Student: The target is a Cupin 2 conserved barrel domain-containing protein from Pseudomonadota: MSKAIRRVVSGHNAEGKSAFILDGPAPHTYTRGPGSAVVTELWETRSTPADNRGDEDPTNHPYRLPPPRGGSVFRVIEYPPDSQRLAALERERSAHDDGSGRGAALDRGNPRHPGFHKTSSLDYVIVLSGEIYALMEEGEVLLRTGDVLVQRGTNHAWSNRAEEPAYLAFVLIDAQPL

The starting design is a 65-residue minibinder: DIDWDDPDDPDDLFQALLDEAYEENGDSPQELYFFLLDIYDEYGDNPEVVEILRRAYYVFVFPPV

A model of the two together, with the target as the first chain:
Amino acid sequence: MSKAIRRVVSGHNAEGKSAFILDGPAPHTYTRGPGSAVVTELWETRSTPADNRGDEDPTNHPYRLPPPRGGSVFRVIEYPPDSQRLAALERERSAHDDGSGRGAALDRGNPRHPGFHKTSSLDYVIVLSGEIYALMEEGEVLLRTGDVLVQRGTNHAWSNRAEEPAYLAFVLIDAQPL
Amino acid sequence: DIDWDDPDDPDDLFQALLDEAYEENGDSPQELYFFLLDIYDEYGDNPEVVEILRRAYYVFVFPPV
């Protein structure tokens, strides 16, 4: 288990005054296992404009990579070094092979990196610590602590070629299809 | 639920697929994978459906990003 993320949330108390309604380790993390990335869910919205009423924690649901339709999701992802993460990805891919050939139709991997994917979202990304390569189908860039990326629904992958984990903050905003 | 025979925006179909898969299977990668394979068994001759299934596979069965 990696570093716990402290989450502090503002709201209103019973008297209607501004107050902190949550403060502690964010309770919802997701990982596929040792060596895989670790996702910590921080918040989400289900409409735009966002609905700030109520005291419910909207992260109380199973992990979903894309944001809700019309909404957004805020999370931190820890990316272990590729030396660990690529082996974990390959173990997961191999564990799903049932010999029938059906899985091969779905799992056609990108030869540059097995993590290539896209969502219909606009993503604001900040590197909180460490460094990581952002890979597009054409080109790649190294992002260091404090660098930012705006991802506009593009097919991409993350490659941590360093020896330490990278921590990235993400805000994914539901976006219109291209 | 999802009408794979009635054309719709591929991104809308993809989102509907994710919502249904998570509702029925939670965050179990194996159960999510078998859910996709069940659709593939019925609609795998339709390349547009297969592409939506591939996208879903890389979102919730294979690696997170």

How does it sit on the target?

Tutor: The prediction gives it no reliable position. Every structure and outcome here is computed, so even a believable effect on binding remains unmeasured.

Student: Round 1 makes Y33K in the binder's second helix. What happens?

Tutor: Y33 has no known partner, and the edit scores level with the start. Lysine leaves the placement uncertain, and the start remains the running best.

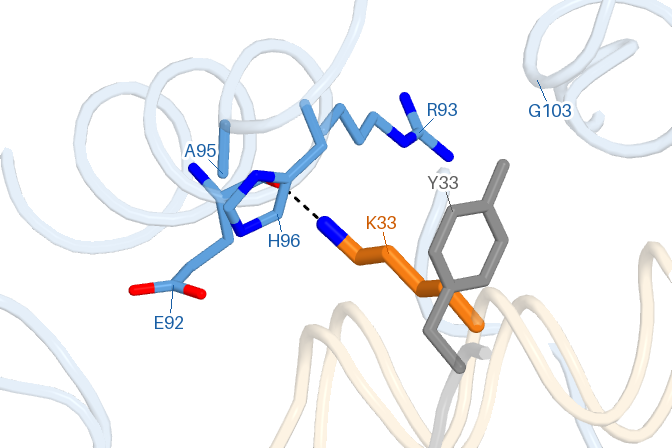
Y33K near target E92, H96 and G103, with the old side chain gray, the new one orange and target residues blue. Each close-up shows one of several predicted models, with close polar atoms joined by dashes; some don't hold up in repeat predictions, and the text doesn't count them.

Student: What about L53D, Y57N and F62D, in the third helix?

Tutor: None of the old residues has a dependable contact. This variant scores below the start and is still unplaced. Swapping large hydrophobic side chains for small polar ones may remove useful packing surface.

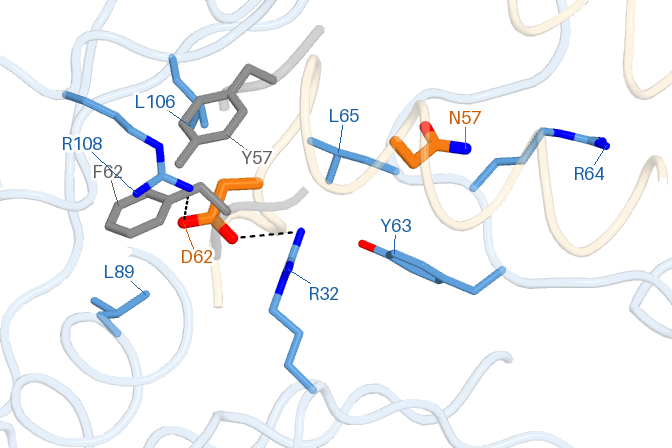
F62D and Y57N with target R32, L89 and L106.

Student: Round 3 pairs F62W with V65H, at the tail's tip?

Tutor: Again there are no established contacts to lose, and it ties with the start. The larger side chains bring no clear docking site.

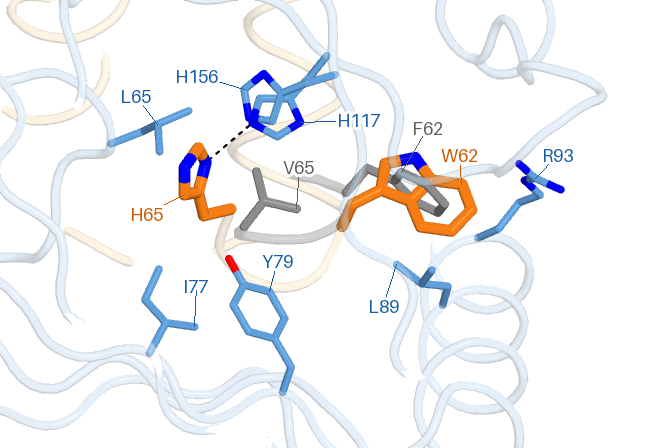
V65H and F62W with target I77, Y79 and L89.

Student: And R55D, F62Y and V65S together?

Tutor: From the same unplaced start, this set scores below the running best. Its position is uncertain too, so contacts offer no explanation.

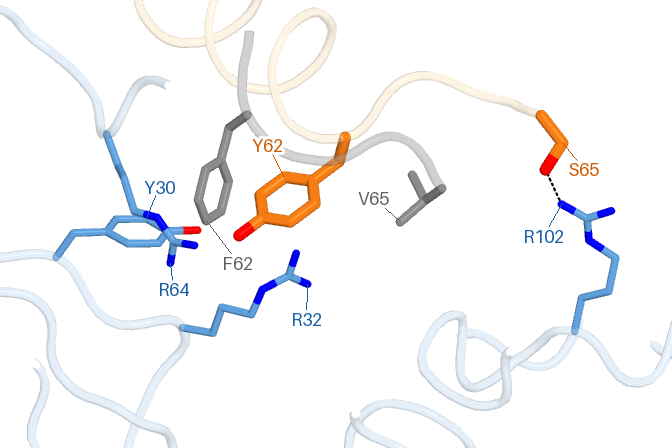
F62Y and V65S near target Y30, R32 and R64, with the old binder laid onto the new pose.

Student: Round 5 combines P29T, in the second helix, with F62Y. How does that fare?

Tutor: Neither old residue has a known partner. The pair scores above the start and becomes the running best, with a credible pose. T29 hydrogen-bonds to target R32 and rests against H96. Y62 lies against target L89, R93 and P114, hydrogen-bonds to D107 and offers its backbone to R32. Both new hydroxyls may help, though F62Y is evidently not enough in round 4's company.

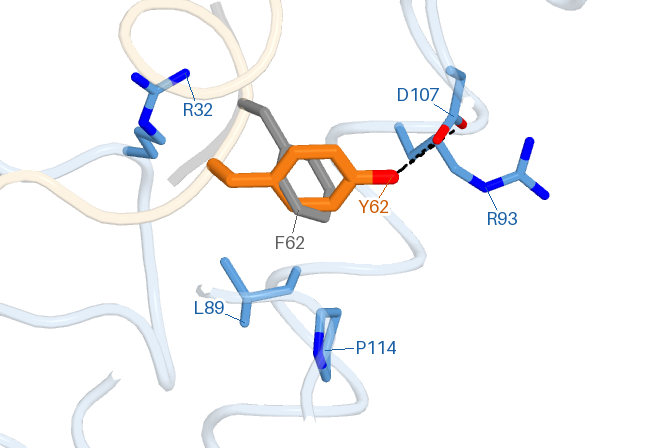
F62Y with target R32, L89, R93, D107 and P114.

Student: What does P63G do in the tail?

Tutor: P63 leans on target R85, L89 and G115. Glycine scores above it and is kept. G63 takes over the backbone hydrogen bond to target R32 from Y62, which now also packs against D107 and G115. Glycine permits backbone angles that proline forbids, probably letting the tail settle.

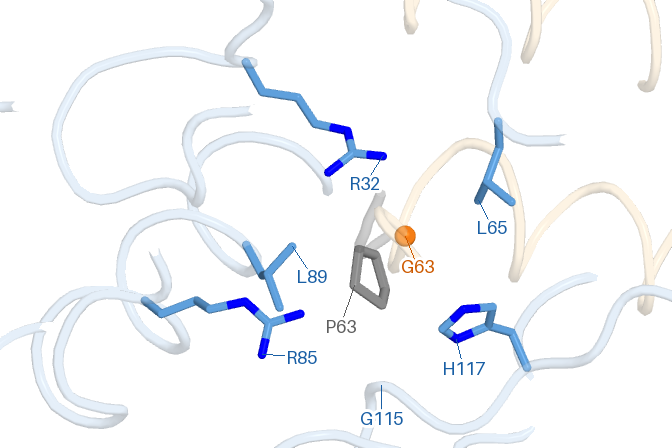
P63G with target R32, R85, L89 and G115.

Student: Round 7 has R55K and Y57F?

Tutor: R55 presses against the similarly charged target K118, while Y57 touches L106 and hydrogen-bonds to D107. The result scores below the running best. Lysine retains the likely repulsion, and phenylalanine keeps the packing but lacks the hydroxyl for D107. That lost bond is a plausible cause, though untested alone.

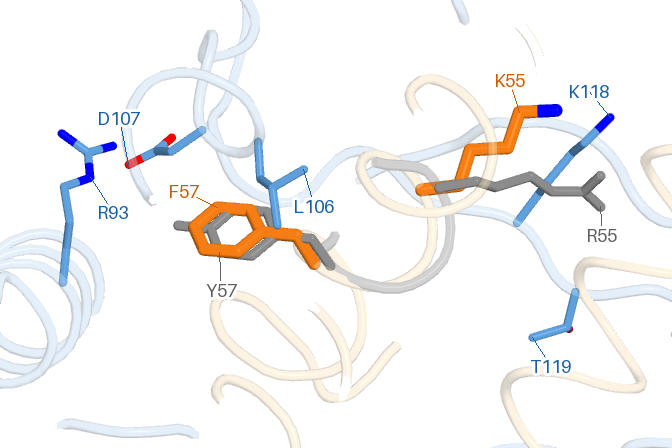
Y57F and R55K with target L106, D107 and K118.

Student: How about V61S, in the third helix?

Tutor: V61 only grazes target R32, L89, R93 and H96. Serine scores below valine. Its backbone bonds to R32, but binder Y57 loses its bond to D107 and T29 its contact with E92. A small polar residue may support this region less well.

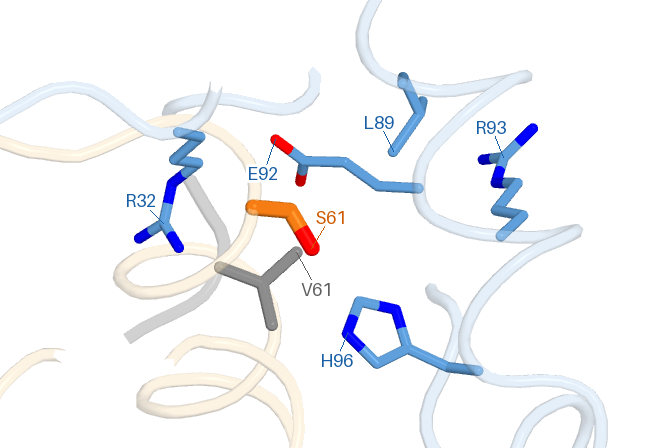
V61S with target R32, L89, R93 and H96.

Student: Round 9 tries V65S alone. What does the valine touch?

Tutor: It nestles among target L65, I77, F170 and L172, with backbone hydrogen bonds to Y79 and W158. The variant scores above the running best and replaces it. S65 merely brushes the pocket, while binder D19 gains a salt bridge to R64. That bridge also appears in rounds 7 and 8, so the contacts don't explain the gain.

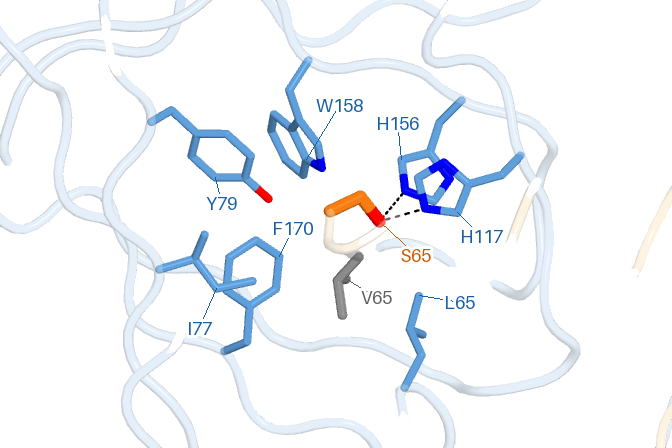
V65S with target L65, I77, Y79, W158 and F170.

Student: Next, V59Q with P64S?

Tutor: V59, in the third helix, touches target L65, and the tail's P64 sits against A37, V39 and I77. This pair scores far below the running best, and the binder's placement becomes uncertain. Both edits put polar groups against hydrophobic surface, which is probably costly.

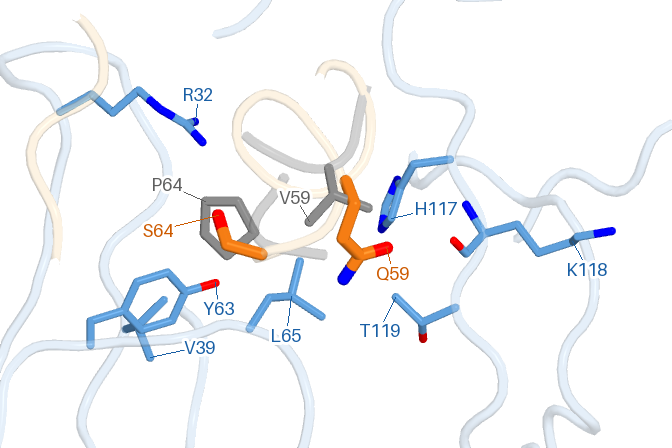
P64S and V59Q near target V39 and L65, with the variant laid onto the earlier pose.

Student: Round 11 makes D11K, L37N and F60W, one per helix?

Tutor: D11 contacts target P177, L37 lies along R102, and F60's backbone bonds to R32. The variant scores far below the running best, with no dependable pose. Reversed charge, lost packing or extra bulk could each be responsible.

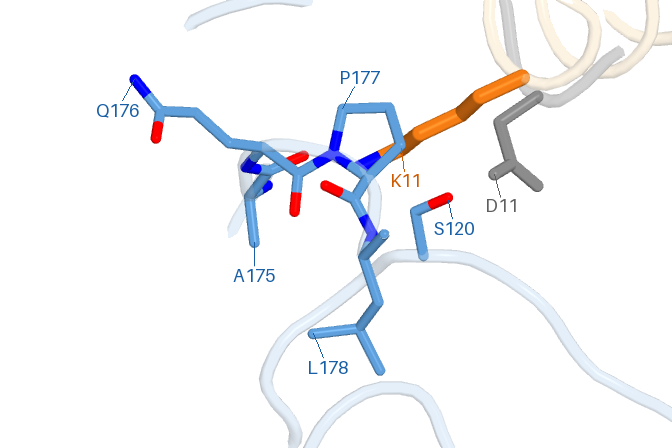
D11K near target A175, P177 and L178, with the variant laid onto the earlier pose.

Student: And P64N by itself?

Tutor: It replaces the proline resting on target A37, V39 and I77, and scores far below the running best. This edit alone unsettles the pose. Asparagine's amide probably finds no partners on that greasy patch.

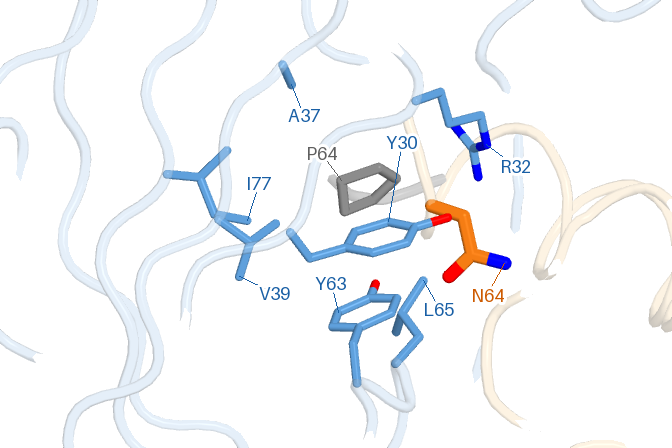
P64N near target A37, V39 and I77, with the variant laid onto the earlier pose.

Student: What happens with D19S and D41E in round 13?

Tutor: D19, in the first helix, forms salt bridges with target R64 and R69. D41, in the second, packs and pairs with R102. Together the edits score far below the running best. E41 keeps the bridge without the packing, while S19 holds nothing steadily. Losing the charge at 19 seems the likelier cause, but it isn't isolated.

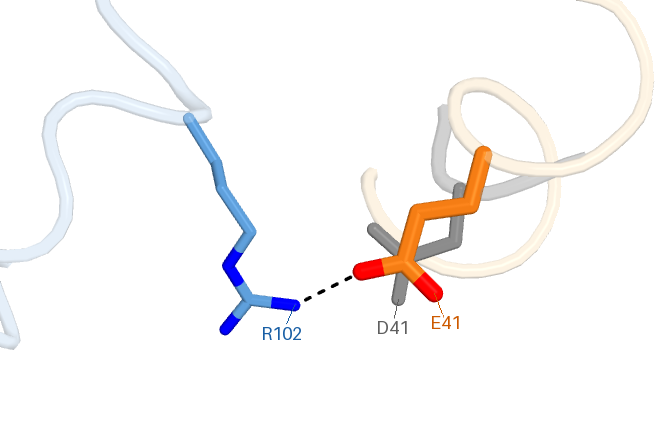
D41E with target R102.

Student: Then Q30Y and F60L?

Tutor: Q30, in the second helix, rests on target H96, and F60 bonds to R32 through its backbone. The combination scores far below the running best. Y30 only skims A95 and H96, L60 keeps the backbone bond, and binder Y22 and Y40 lose packing. The changed shapes may shift how the helices sit.

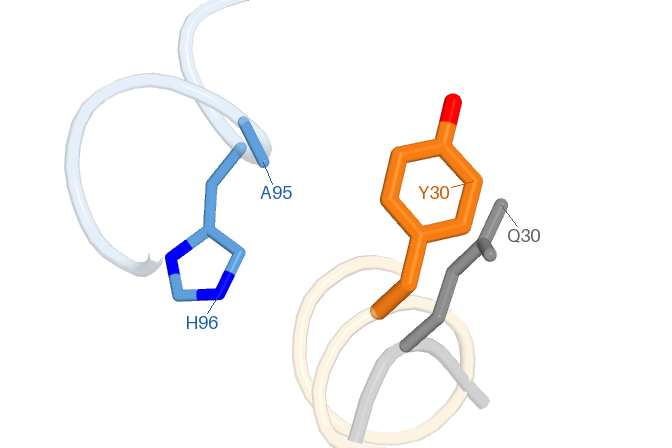
Q30Y with target A95 and H96.

Student: Round 15 is L18E, in the first helix?

Tutor: L18 lies against target P66. Glutamate scores below leucine. It still reaches P66, but a carboxylate is presumably a poor match for the nonpolar ring. Farther away, binder Y58 also loses its contact with H117.

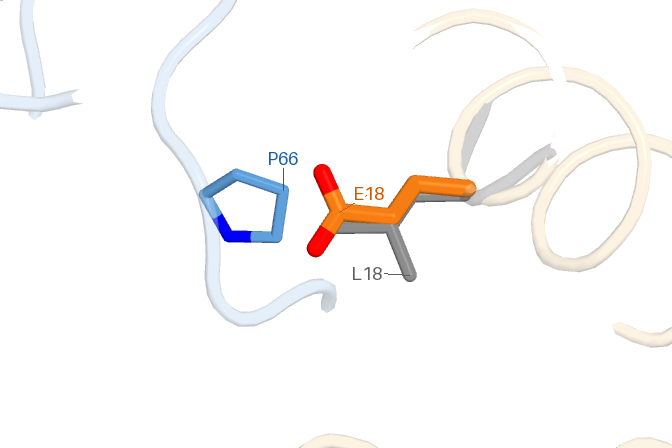
L18E with target P66.

Student: What of D11S and Q15R, in that same helix?

Tutor: D11 touches target P177, and Q15 hardly reaches R69, S120, A175 and P177. The pair scores about even with the running best and isn't kept. S11 still touches P177. R15 forms a salt bridge with D174 and a hydrogen bond to P67's backbone, but approaches the positive R69, and binder D19 loses R64. Gains and losses may cancel.

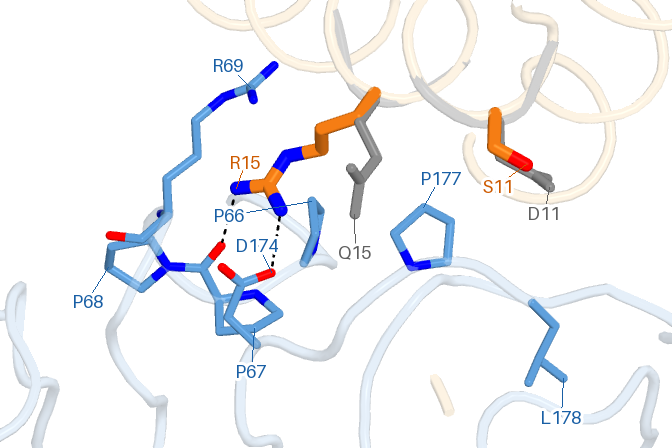
Q15R and D11S with target P67, R69, D174 and P177.

Student: Round 17 pairs Q15R with V61M instead?

Tutor: Q15 has those same faint contacts, and V61's backbone by now bonds to target R32. This design scores above the running best and takes over. R15 bridges to D174 and lies along R69 and P177. M61 keeps the backbone bond and reaches E92 and H96. A longer nonpolar side chain at 61 may help, consistent with serine's result, but keeping D11 could matter too.

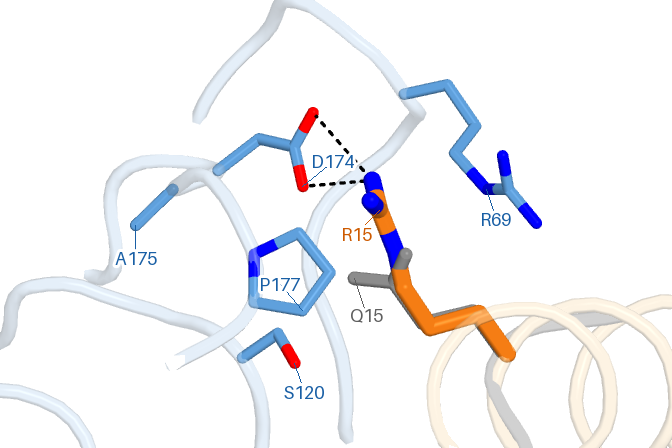
Q15R with target R69, D174 and P177.

Student: How do D12E, R55D and P64V fare?

Tutor: D12 grazes target P177, R55 faces the positive K118, and P64 covers A37, V39 and I77 with a backbone bond to Y79. The set scores above the running best and is carried forward. The longer E12 forms a salt bridge with R69, D55 turns likely repulsion into a bridge with K118, and V64 packs against V39, I77 and Y79. The credit can't be divided, but valine's fit suggests that 64 needs hydrophobicity more than proline itself. Round 4 also contains R55D, though without a settled pose to present it to K118.

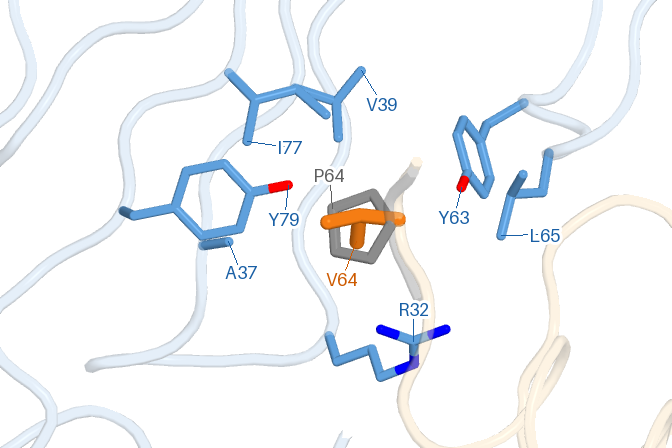
P64V with target V39, I77 and Y79.

Student: Which design is best overall?

Tutor: The one from round 18, which scores far above the start and has a confidently predicted interface. It carries D12E, Q15R, P29T, R55D, V61M, F62Y, P63G, P64V and V65S: DIDWDDPDDPDELFRALLDEAYEENGDSTQELYFFLLDIYDEYGDNPEVVEILRDAYYVFMYGVS

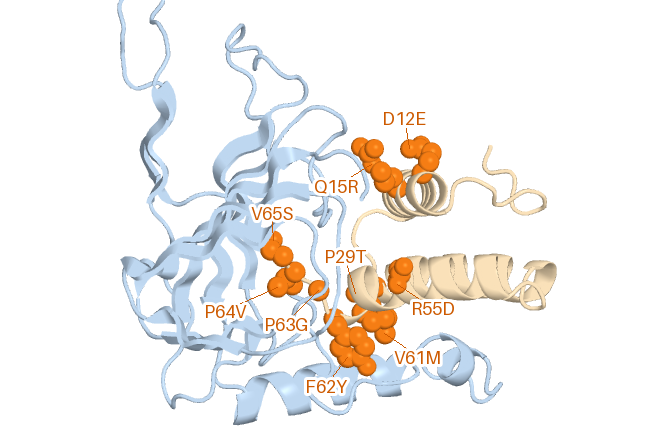
The final complex, with the target pale blue, the binder pale orange and side chains that differ from the start as orange spheres.

Student: So what does this target want from a binder?

Tutor: The predictions favor a flexible tail with glycine at 63, a hydrophobic residue at 64 against target V39, I77 and Y79, and serine at 65, which in the final model hydrogen-bonds with R75, H117, H156 and W158. Just upstream, the binder's backbone holds target R32, and tyrosines at 57, 58 and 62 combine ring packing with hydrogen bonds to D107. Nonpolar side chains suit 18, 59 and 61, facing target P66, L65 and H96, and T29 and Q30 also rest on H96.

They also favor complementary charges: acids at 12 and 19 for target R69 and R64, at 41 for R102, at 51 for R108 and at 55 for K118, plus arginine at 15 for D174. Many of these preferences rest on grouped edits or modelled contacts alone.

The clearest things to avoid are asparagine at 64, glutamate at 18 and serine at 61, each of which scores below the running best by itself. Removing the charge at 19 or the hydroxyl at 57 also looks risky, as does the pairing of Q30Y with F60L.